# Mutations in a minibinder against the ferric uptake regulation protein

The starting design was a 64-residue helical minibinder modelled against the ferric uptake regulation protein from Thiotrichales.

Target sequence: MEHRVWSESIASALLRKHGLRVTSPRVAISMTLLEQHCHYTAQQLHAKLVPLQPALSPNTVYLTLNQLAAVGVITRFKLSGNTIFDSNTTTHDHALCRECGRLEDLQSEALDTPTSPASIKEWVLEGGTRIWSGFCPTCNESENKTA

Starting design: QEELVNRAAELARSGRINFAEAAILYMAIENGEIDEELERVIKEGSKEKIREYLREHYYARRLQ

Structure prediction before any mutation:
């Protein structure tokens, strides 16, 4: 079975189930998000897709990502003034490297079980994520973090 | 079929599986690739069993 055709079928099924019209830009965006756990700004995703679809505008990418987030297929959050789109919608934390900006999922139960914030009244919470800041292994070695 | 697809979407919405996993399930159901094991693991909603099923039947295609 051809890998590209299989991936397009998955992305199309996702779009159909969630009420989004199947279009070439939406399929390309969805395929990229579904191939692996990833975090993108709209600009990063646009840059990745322009070689394949030169007429694709940054605004089309941004609008599509927001549509996917609105139906719950991906999540979004603000980080350092940027909107980050995350294709992993399971409950998890993130690690952010302050040097290079590398963002990784944290899913170890050893960190602890995620807990709801205490003392929230009258809010309906649909989820959340913690972001742990530090240095990734590469930057930690390069930065030589001796006191 | 519609019930299974809706169940898979509910599992993804609740965070028990991610939407990449759900999208594979949507495609399998649309293509009529439903067997007793697939139906059972979707209805039970076990993250581990769903991932095991997907690994055995689908994930090799994504690695190529």
């Amino acid at each position: 079975m051809e890998h590209r055709v299989w991936s397009e079928s998955i992305a199309s099924a996702l779009l159909r189930k969630h009420g989004l019209r199947v279009t070439s830009p939406r399929v390309a965006i969805s395929m990229t998000l579904l191939e692996q756990h990833c975090h993108y700004t709209a600009q990063q995703l646009h840059a990745k897709l322009v070689p394949l679809q030169p007429a694709l505008s940054p605004n089309t990418v941004y609008l599509t990502l927001n549509q996917l987030a609105a139906v719950g297929v991906i999540t979004r959050f603000k980080l350092s003034g940027n909107t980050i789109f995350d294709s992993n919608t399971t409950t998890h934390d993130h690690a952010l490297c302050r040097e290079c900006g590398r963002l990784e999922d944290l899913q170890s139960e050893a960190l602890d079980t995620p807990t709801s914030p205490a003392s929230i009244k009258e809010w309906v919470l649909e989820g959340g994520t913690r972001i742990w800041s530090g240095f990734c292994p590469t930057c930690n070695e390069s930065e030589n973090k001796t006191a | 079929q519609e019930e299974l697809v809706n169940r898979a979407a509910e599992l993804a919405r609740s965070g028990r599986i991610n939407f990449a996993e759900a999208a594979i399930l949507y495609m399998a159901i649309e293509n009529g690739e439903i067997d007793e094991e697939l139906e059972r693991v979707i209805k039970e909603g076990s993250k581990e069993k769903i991932r095991e099923y997907l690994r055995e039947h689908y994930y090799a295609r994504r690695l190529q």

Binder helix 2 supplied most of the interface. Its F19 lay against target L14, H18, G72, V73 and T89, while A20, A23, I24 and M27 covered a largely hydrophobic surface including target W6, I10, L14 and L34. Binder Y26 rested on target A13, L14, K17 and H18, and binder E30 formed a salt bridge with target R16. On the flanks, helix 1 reached target K17 and helix 4 reached target W6.

All structures and binding outcomes were computed rather than measured. Each mutant was compared with the parent sequence, the best design up to that point.

## 1. A12Q/R62Y

Carrying A12Q/R62Y, the binder was predicted to bind far more weakly than the parent sequence. Binder A12 had grazed target T89, and R62 had rested on target W6. Both replacements added bulk, but the mutant could not be placed reliably and neither could be singled out.

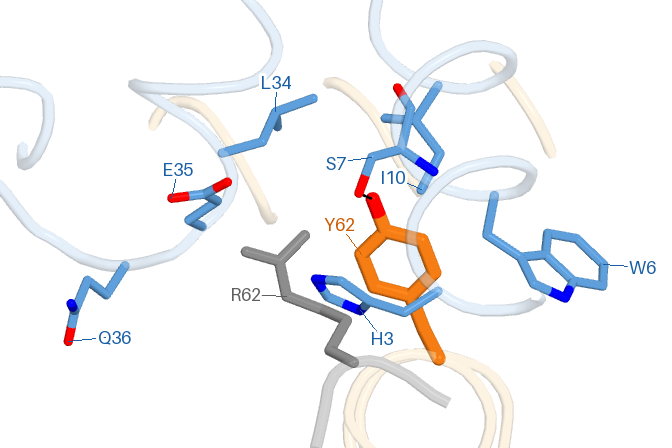
R62Y near target W6, S7, I10 and L34, with the old side chain gray, the new one orange and target residues blue. Here and below, any dashes link polar atoms that lie close in one sampled model; the text follows the consensus of the predictions, so the two can differ.

## 2. N6D/A12Q/A20L

The complex bearing N6D/A12Q/A20L was predicted to be much looser, with no dependable binding mode. Binder N6 had hydrogen-bonded to target K17, and A20 had touched target L34. A12Q was shared with the first mutant, suggesting that glutamine might not fit near target T89, although it was never tested alone.

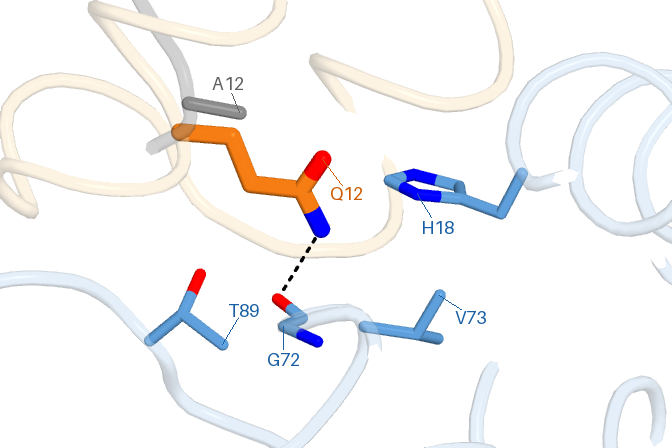
A12Q with target H18, G72, V73 and T89.

## 3. R51M/R61I

For R51M/R61I, predicted binding fell far below that of the parent sequence, and the orientation was uncertain. Two helix 4 arginines became hydrophobic residues. Binder R51 had only brushed target T90 and R61 had lacked a stable contact, so the contacts did not explain the loss.

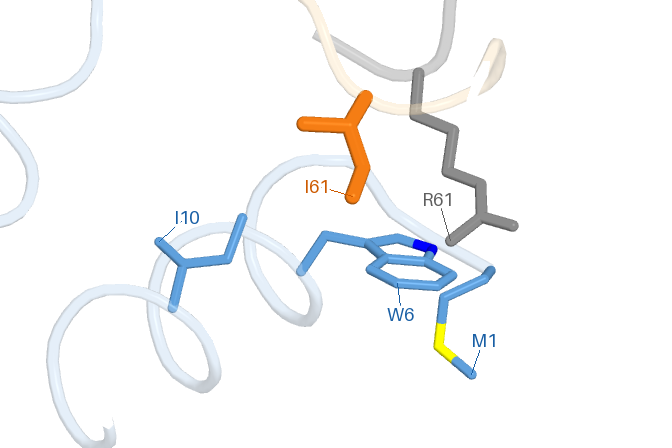
R61I with target M1, W6 and I10.

## 4. F19L/A20L/R62Y

F19L/A20L/R62Y appeared to help predicted binding, and this mutant became the parent sequence. Binder L19 kept target L14 and V73, gave up H18, G72 and T89, and gained L34, which binder L20 also touched. Binder Y62 lay against target S7 and I10 instead of W6. Elsewhere, binder M27 reached target A13, binder I24 left target W6, and the hydrogen bonds from binder N6 to target K17 and binder Y26 to target H18 disappeared.

Better hydrophobic fit may have outweighed those losses, though no single mutation could be credited. That A20L and R62Y were accepted here added to the suspicion of A12Q.

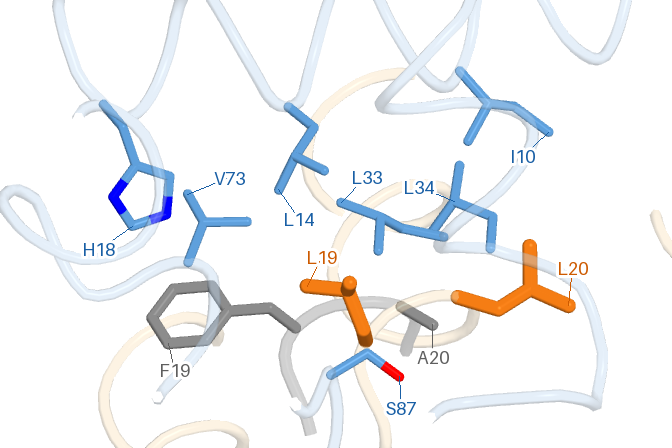
F19L and A20L with target I10, L14, H18, L33, L34 and V73.

## 5. E3Y/V5M

Modelled engagement of the target by E3Y/V5M strengthened, and both helix 1 mutations were carried forward. Binder position 3 had no persistent contact before or after, and M5 met target K17 as V5 had. The longer methionine may have fitted the lysine's aliphatic stem better, but the unchanged contacts left the gain unexplained.

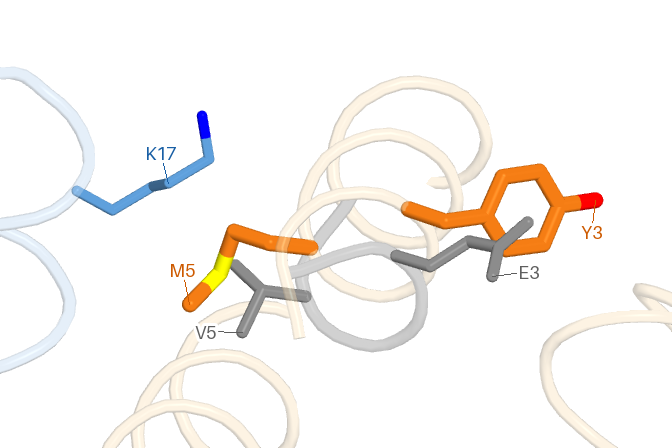
V5M and E3Y with target K17.

## 6. L19A/A23P

With L19A/A23P, the binder was expected to interact far more weakly, and no reliable complex emerged. Binder L19 had bridged target L14, L34 and V73, and A23 had sat against target L14. Alanine removed much of that hydrophobic bulk, while proline can disrupt a helix by removing a backbone hydrogen bond. Either could have been responsible.

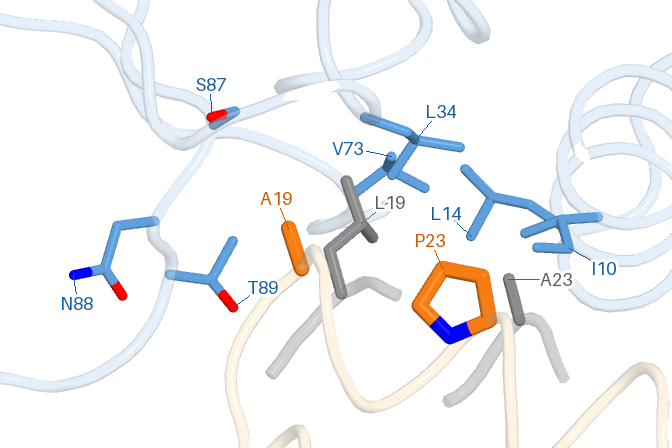
L19A and A23P with target I10, L14, L34 and V73.

## 7. E30D/Q64W

The E30D/Q64W complex was computed to be much looser than that of the parent sequence. The shorter binder D30 retained the salt bridge to target R16. Terminal W64 lost the glutamine's faint contacts with target H3 and R4, and binder Y62 left target I10. A disturbed C-terminus or poorer salt bridge geometry may have contributed.

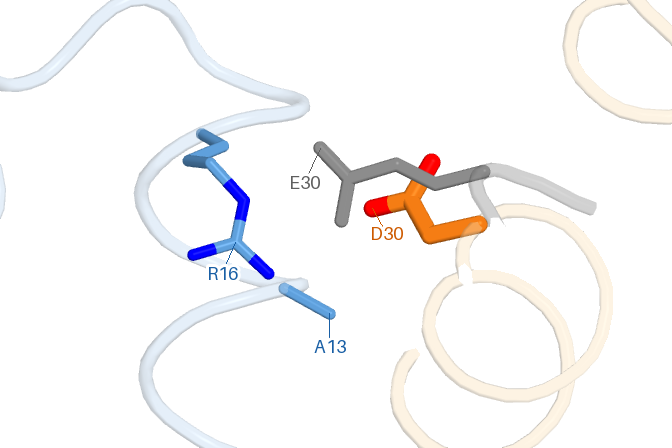
E30D with target A13 and R16.

## 8. L20F

For L20F, predicted binding was weaker than that of the parent sequence. Binder L20 had contacted target L34, whereas the phenylalanine lay against target R4 and W6. Target A13 also exchanged its contact with binder M27 for one with E30. The ring was probably too large or rigid for the space beside target L34.

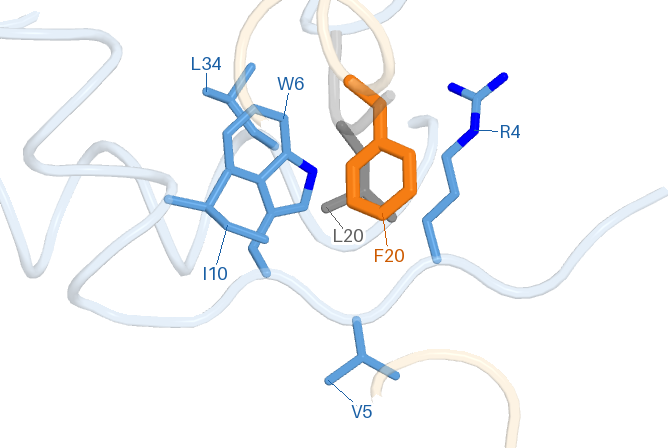
L20F with target R4, W6, I10 and L34.

## 9. E30R/Y59R

E30R/Y59R seemed to hurt predicted binding severely, leaving the binder's position unresolved. Binder E30 had paired with target R16, so an arginine there plausibly replaced attraction with repulsion. Binder Y59 had made no consistent contact, but its mutation could not be excluded as a cause.

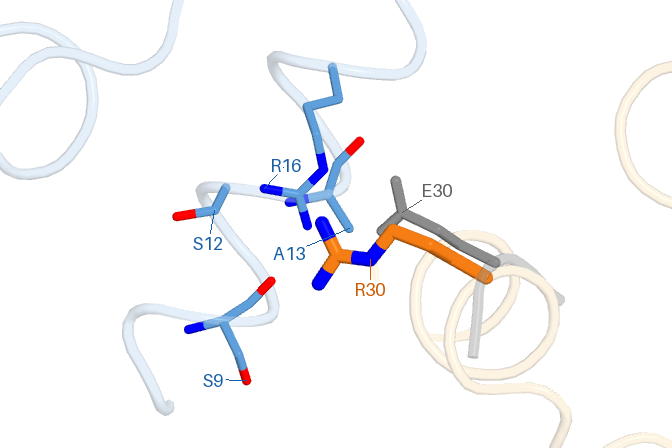
E30R, laid onto the earlier design's pose, with target S9, S12, A13 and R16.

## 10. M5D/E30Y/L63W

Predicted engagement by M5D/E30Y/L63W waned sharply. Binder D5 stayed against target K17 and added a salt bridge to it, while binder Y30 touched target R16 without the former charge pairing. Position 63 had no stable contact as either residue. The new salt bridge evidently did not offset the other changes, whose effects could not be separated.

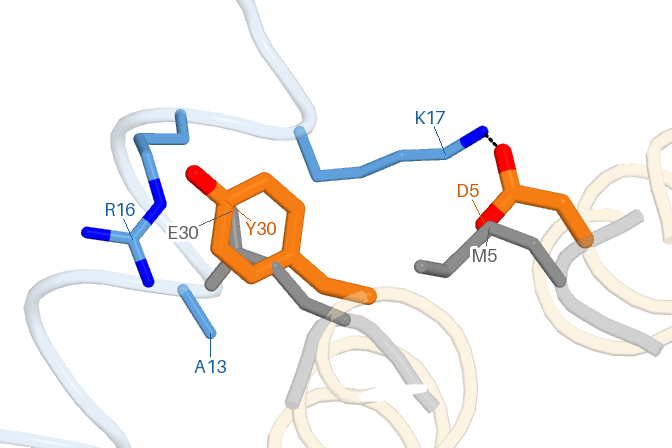
E30Y and M5D with target A13, R16 and K17.

## 11. L20A

Carrying L20A, the binder was predicted to bind much more weakly. This reversion left only a glancing contact with target L34. Binder A23 reached that residue, and the hydrogen bonds from binder N6 to target K17 and binder Y26 to target H18 returned, without compensating. Together with L20F, this suggested that position 20 needed a medium-sized hydrophobic side chain.

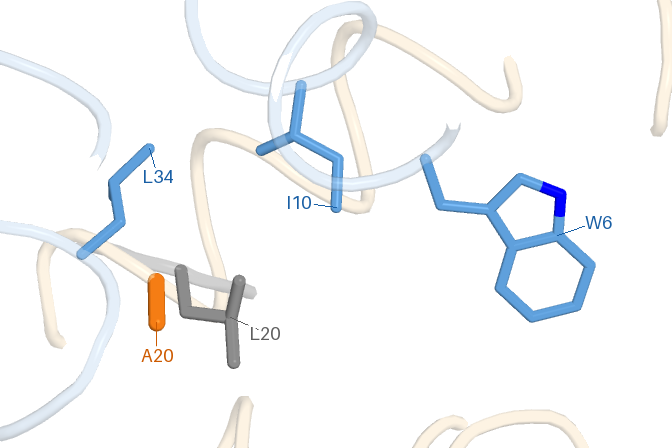
L20A with target W6, I10 and L34.

## 12. L63F

The complex bearing L63F was predicted to be about as tight as before, and the parent sequence was retained. Binder L63, in the terminal loop, had lacked a lasting contact, and phenylalanine only skimmed target H3. Binder E30 also gained target A13. The ring probably buried too little surface to matter.

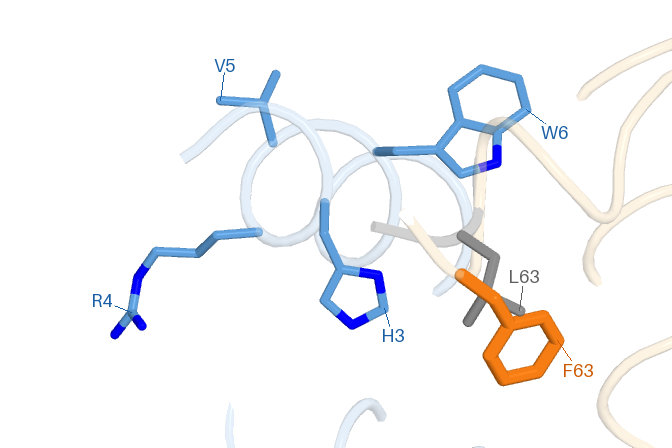
L63F with target H3, R4, V5 and W6.

## 13. M27A

For M27A, computed binding was stronger, and the mutant became the parent sequence. Binder M27 had spanned target S9, I10 and A13, whereas alanine touched only I10. Binder A23 switched from target L14 to L34, binder E30 gained target A13, and binder Q64 settled against target V5. The small, helix-favoring alanine may have let helix 2 seat more comfortably.

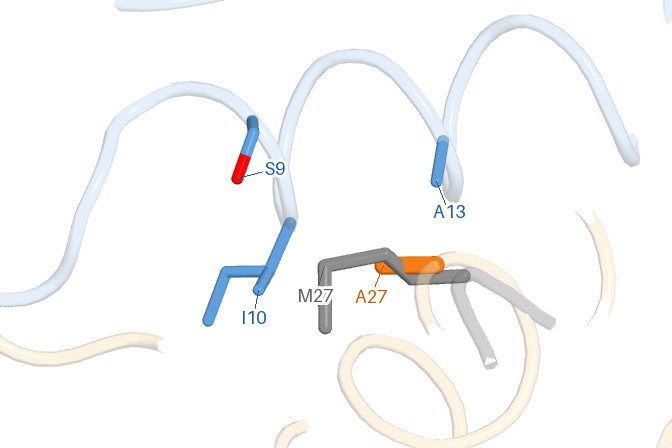
M27A with target S9, I10 and A13.

## 14. Y26V

Y26V appeared to damage predicted binding greatly, and no trustworthy binding mode remained. Binder Y26 had covered target A13, L14 and K17. Valine probably could not span that surface, and its β-branched side chain is also less suited to a helix.

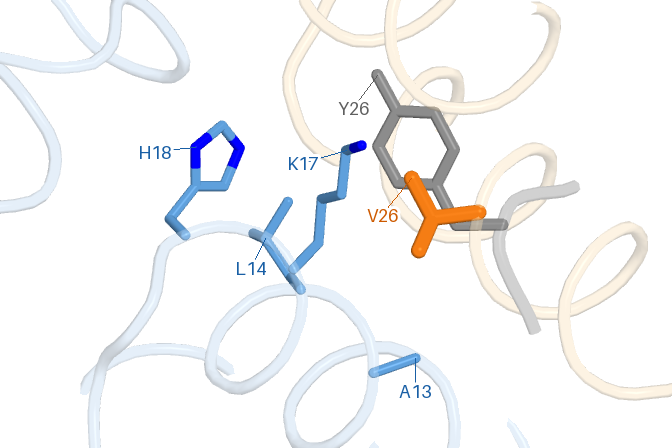
Y26V with target A13, L14, K17 and H18.

## 15. N18Q/Y26M

Modelled engagement by N18Q/Y26M dropped steeply, again without a well-defined complex. Binder N18, in a loop, had no persistent contact in the parent sequence. Methionine is long but lacks a flat ring to cover target A13, L14 and K17. The result was consistent with a need for an aromatic at position 26, although N18Q may have contributed.

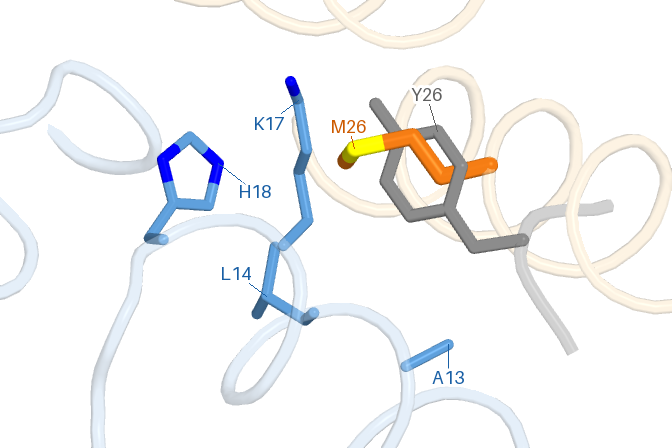
Y26M with target A13, L14, K17 and H18.

## 16. K43R

With K43R, the predicted interaction roughly matched that of the parent sequence, and the mutation was not kept. This helix 3 exchange preserved the positive charge, and neither residue made stable contact with the target.

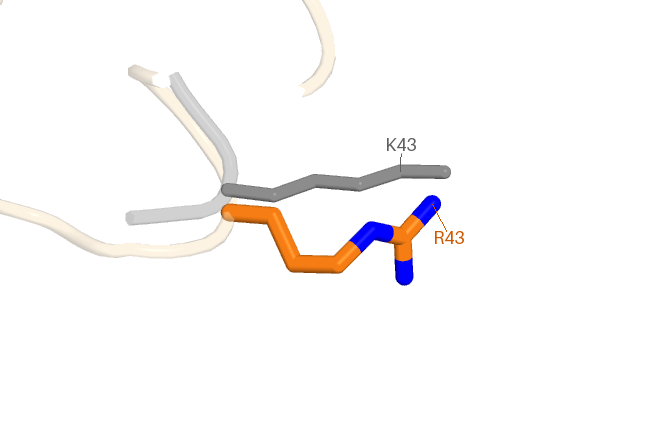
K43R, with no target residue close enough to be drawn.

## Final design and target preferences

The best design was mutant 13, which carried E3Y/V5M/F19L/A20L/M27A/R62Y and was predicted to bind far better than the starting design.

Final design: QEYLMNRAAELARSGRINLLEAAILYAAIENGEIDEELERVIKEGSKEKIREYLREHYYARYLQ

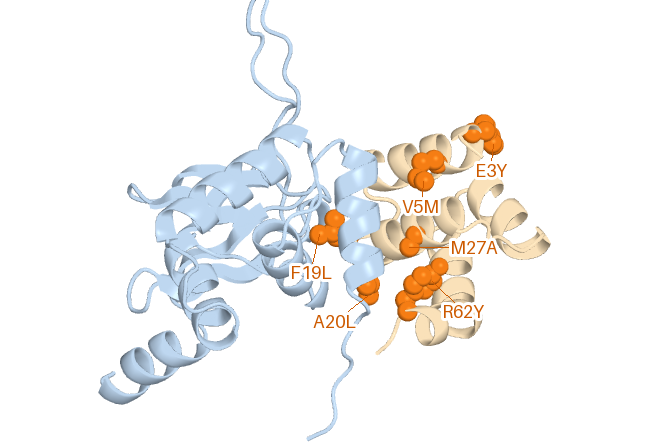
The final complex, with the target pale blue, the binder pale orange and side chains that differ from the start as orange spheres.

In this confidently modelled complex, binder helix 2 carried the main interface. Binder Y59, Y62, L63 and Q64 gathered around target W6, with backbone hydrogen bonds from binder Y62 to target S7 and binder Q64 to target V5.

The predictions favored a helix with well-sized hydrophobic side chains against target W6, I10, L14, L33, L34 and V73. The best-supported binder choices, each tested by single mutation, were leucine at 20, tyrosine at 26 and a small alanine at 27. Binder L19, A23 and I24 completed that face, with M5 against target K17, Y62 against target W6 and I10, and E30 paired with target R16, although none of these was tested alone.

The predictions disfavored alanine or phenylalanine at binder position 20, valine at 26 and the longer methionine at 27. Less certainly, they argued against glutamine at 12, alanine at 19, proline at 23, methionine at 26 and replacing E30. Overall, they favored hydrophobic fit over additional polar contacts.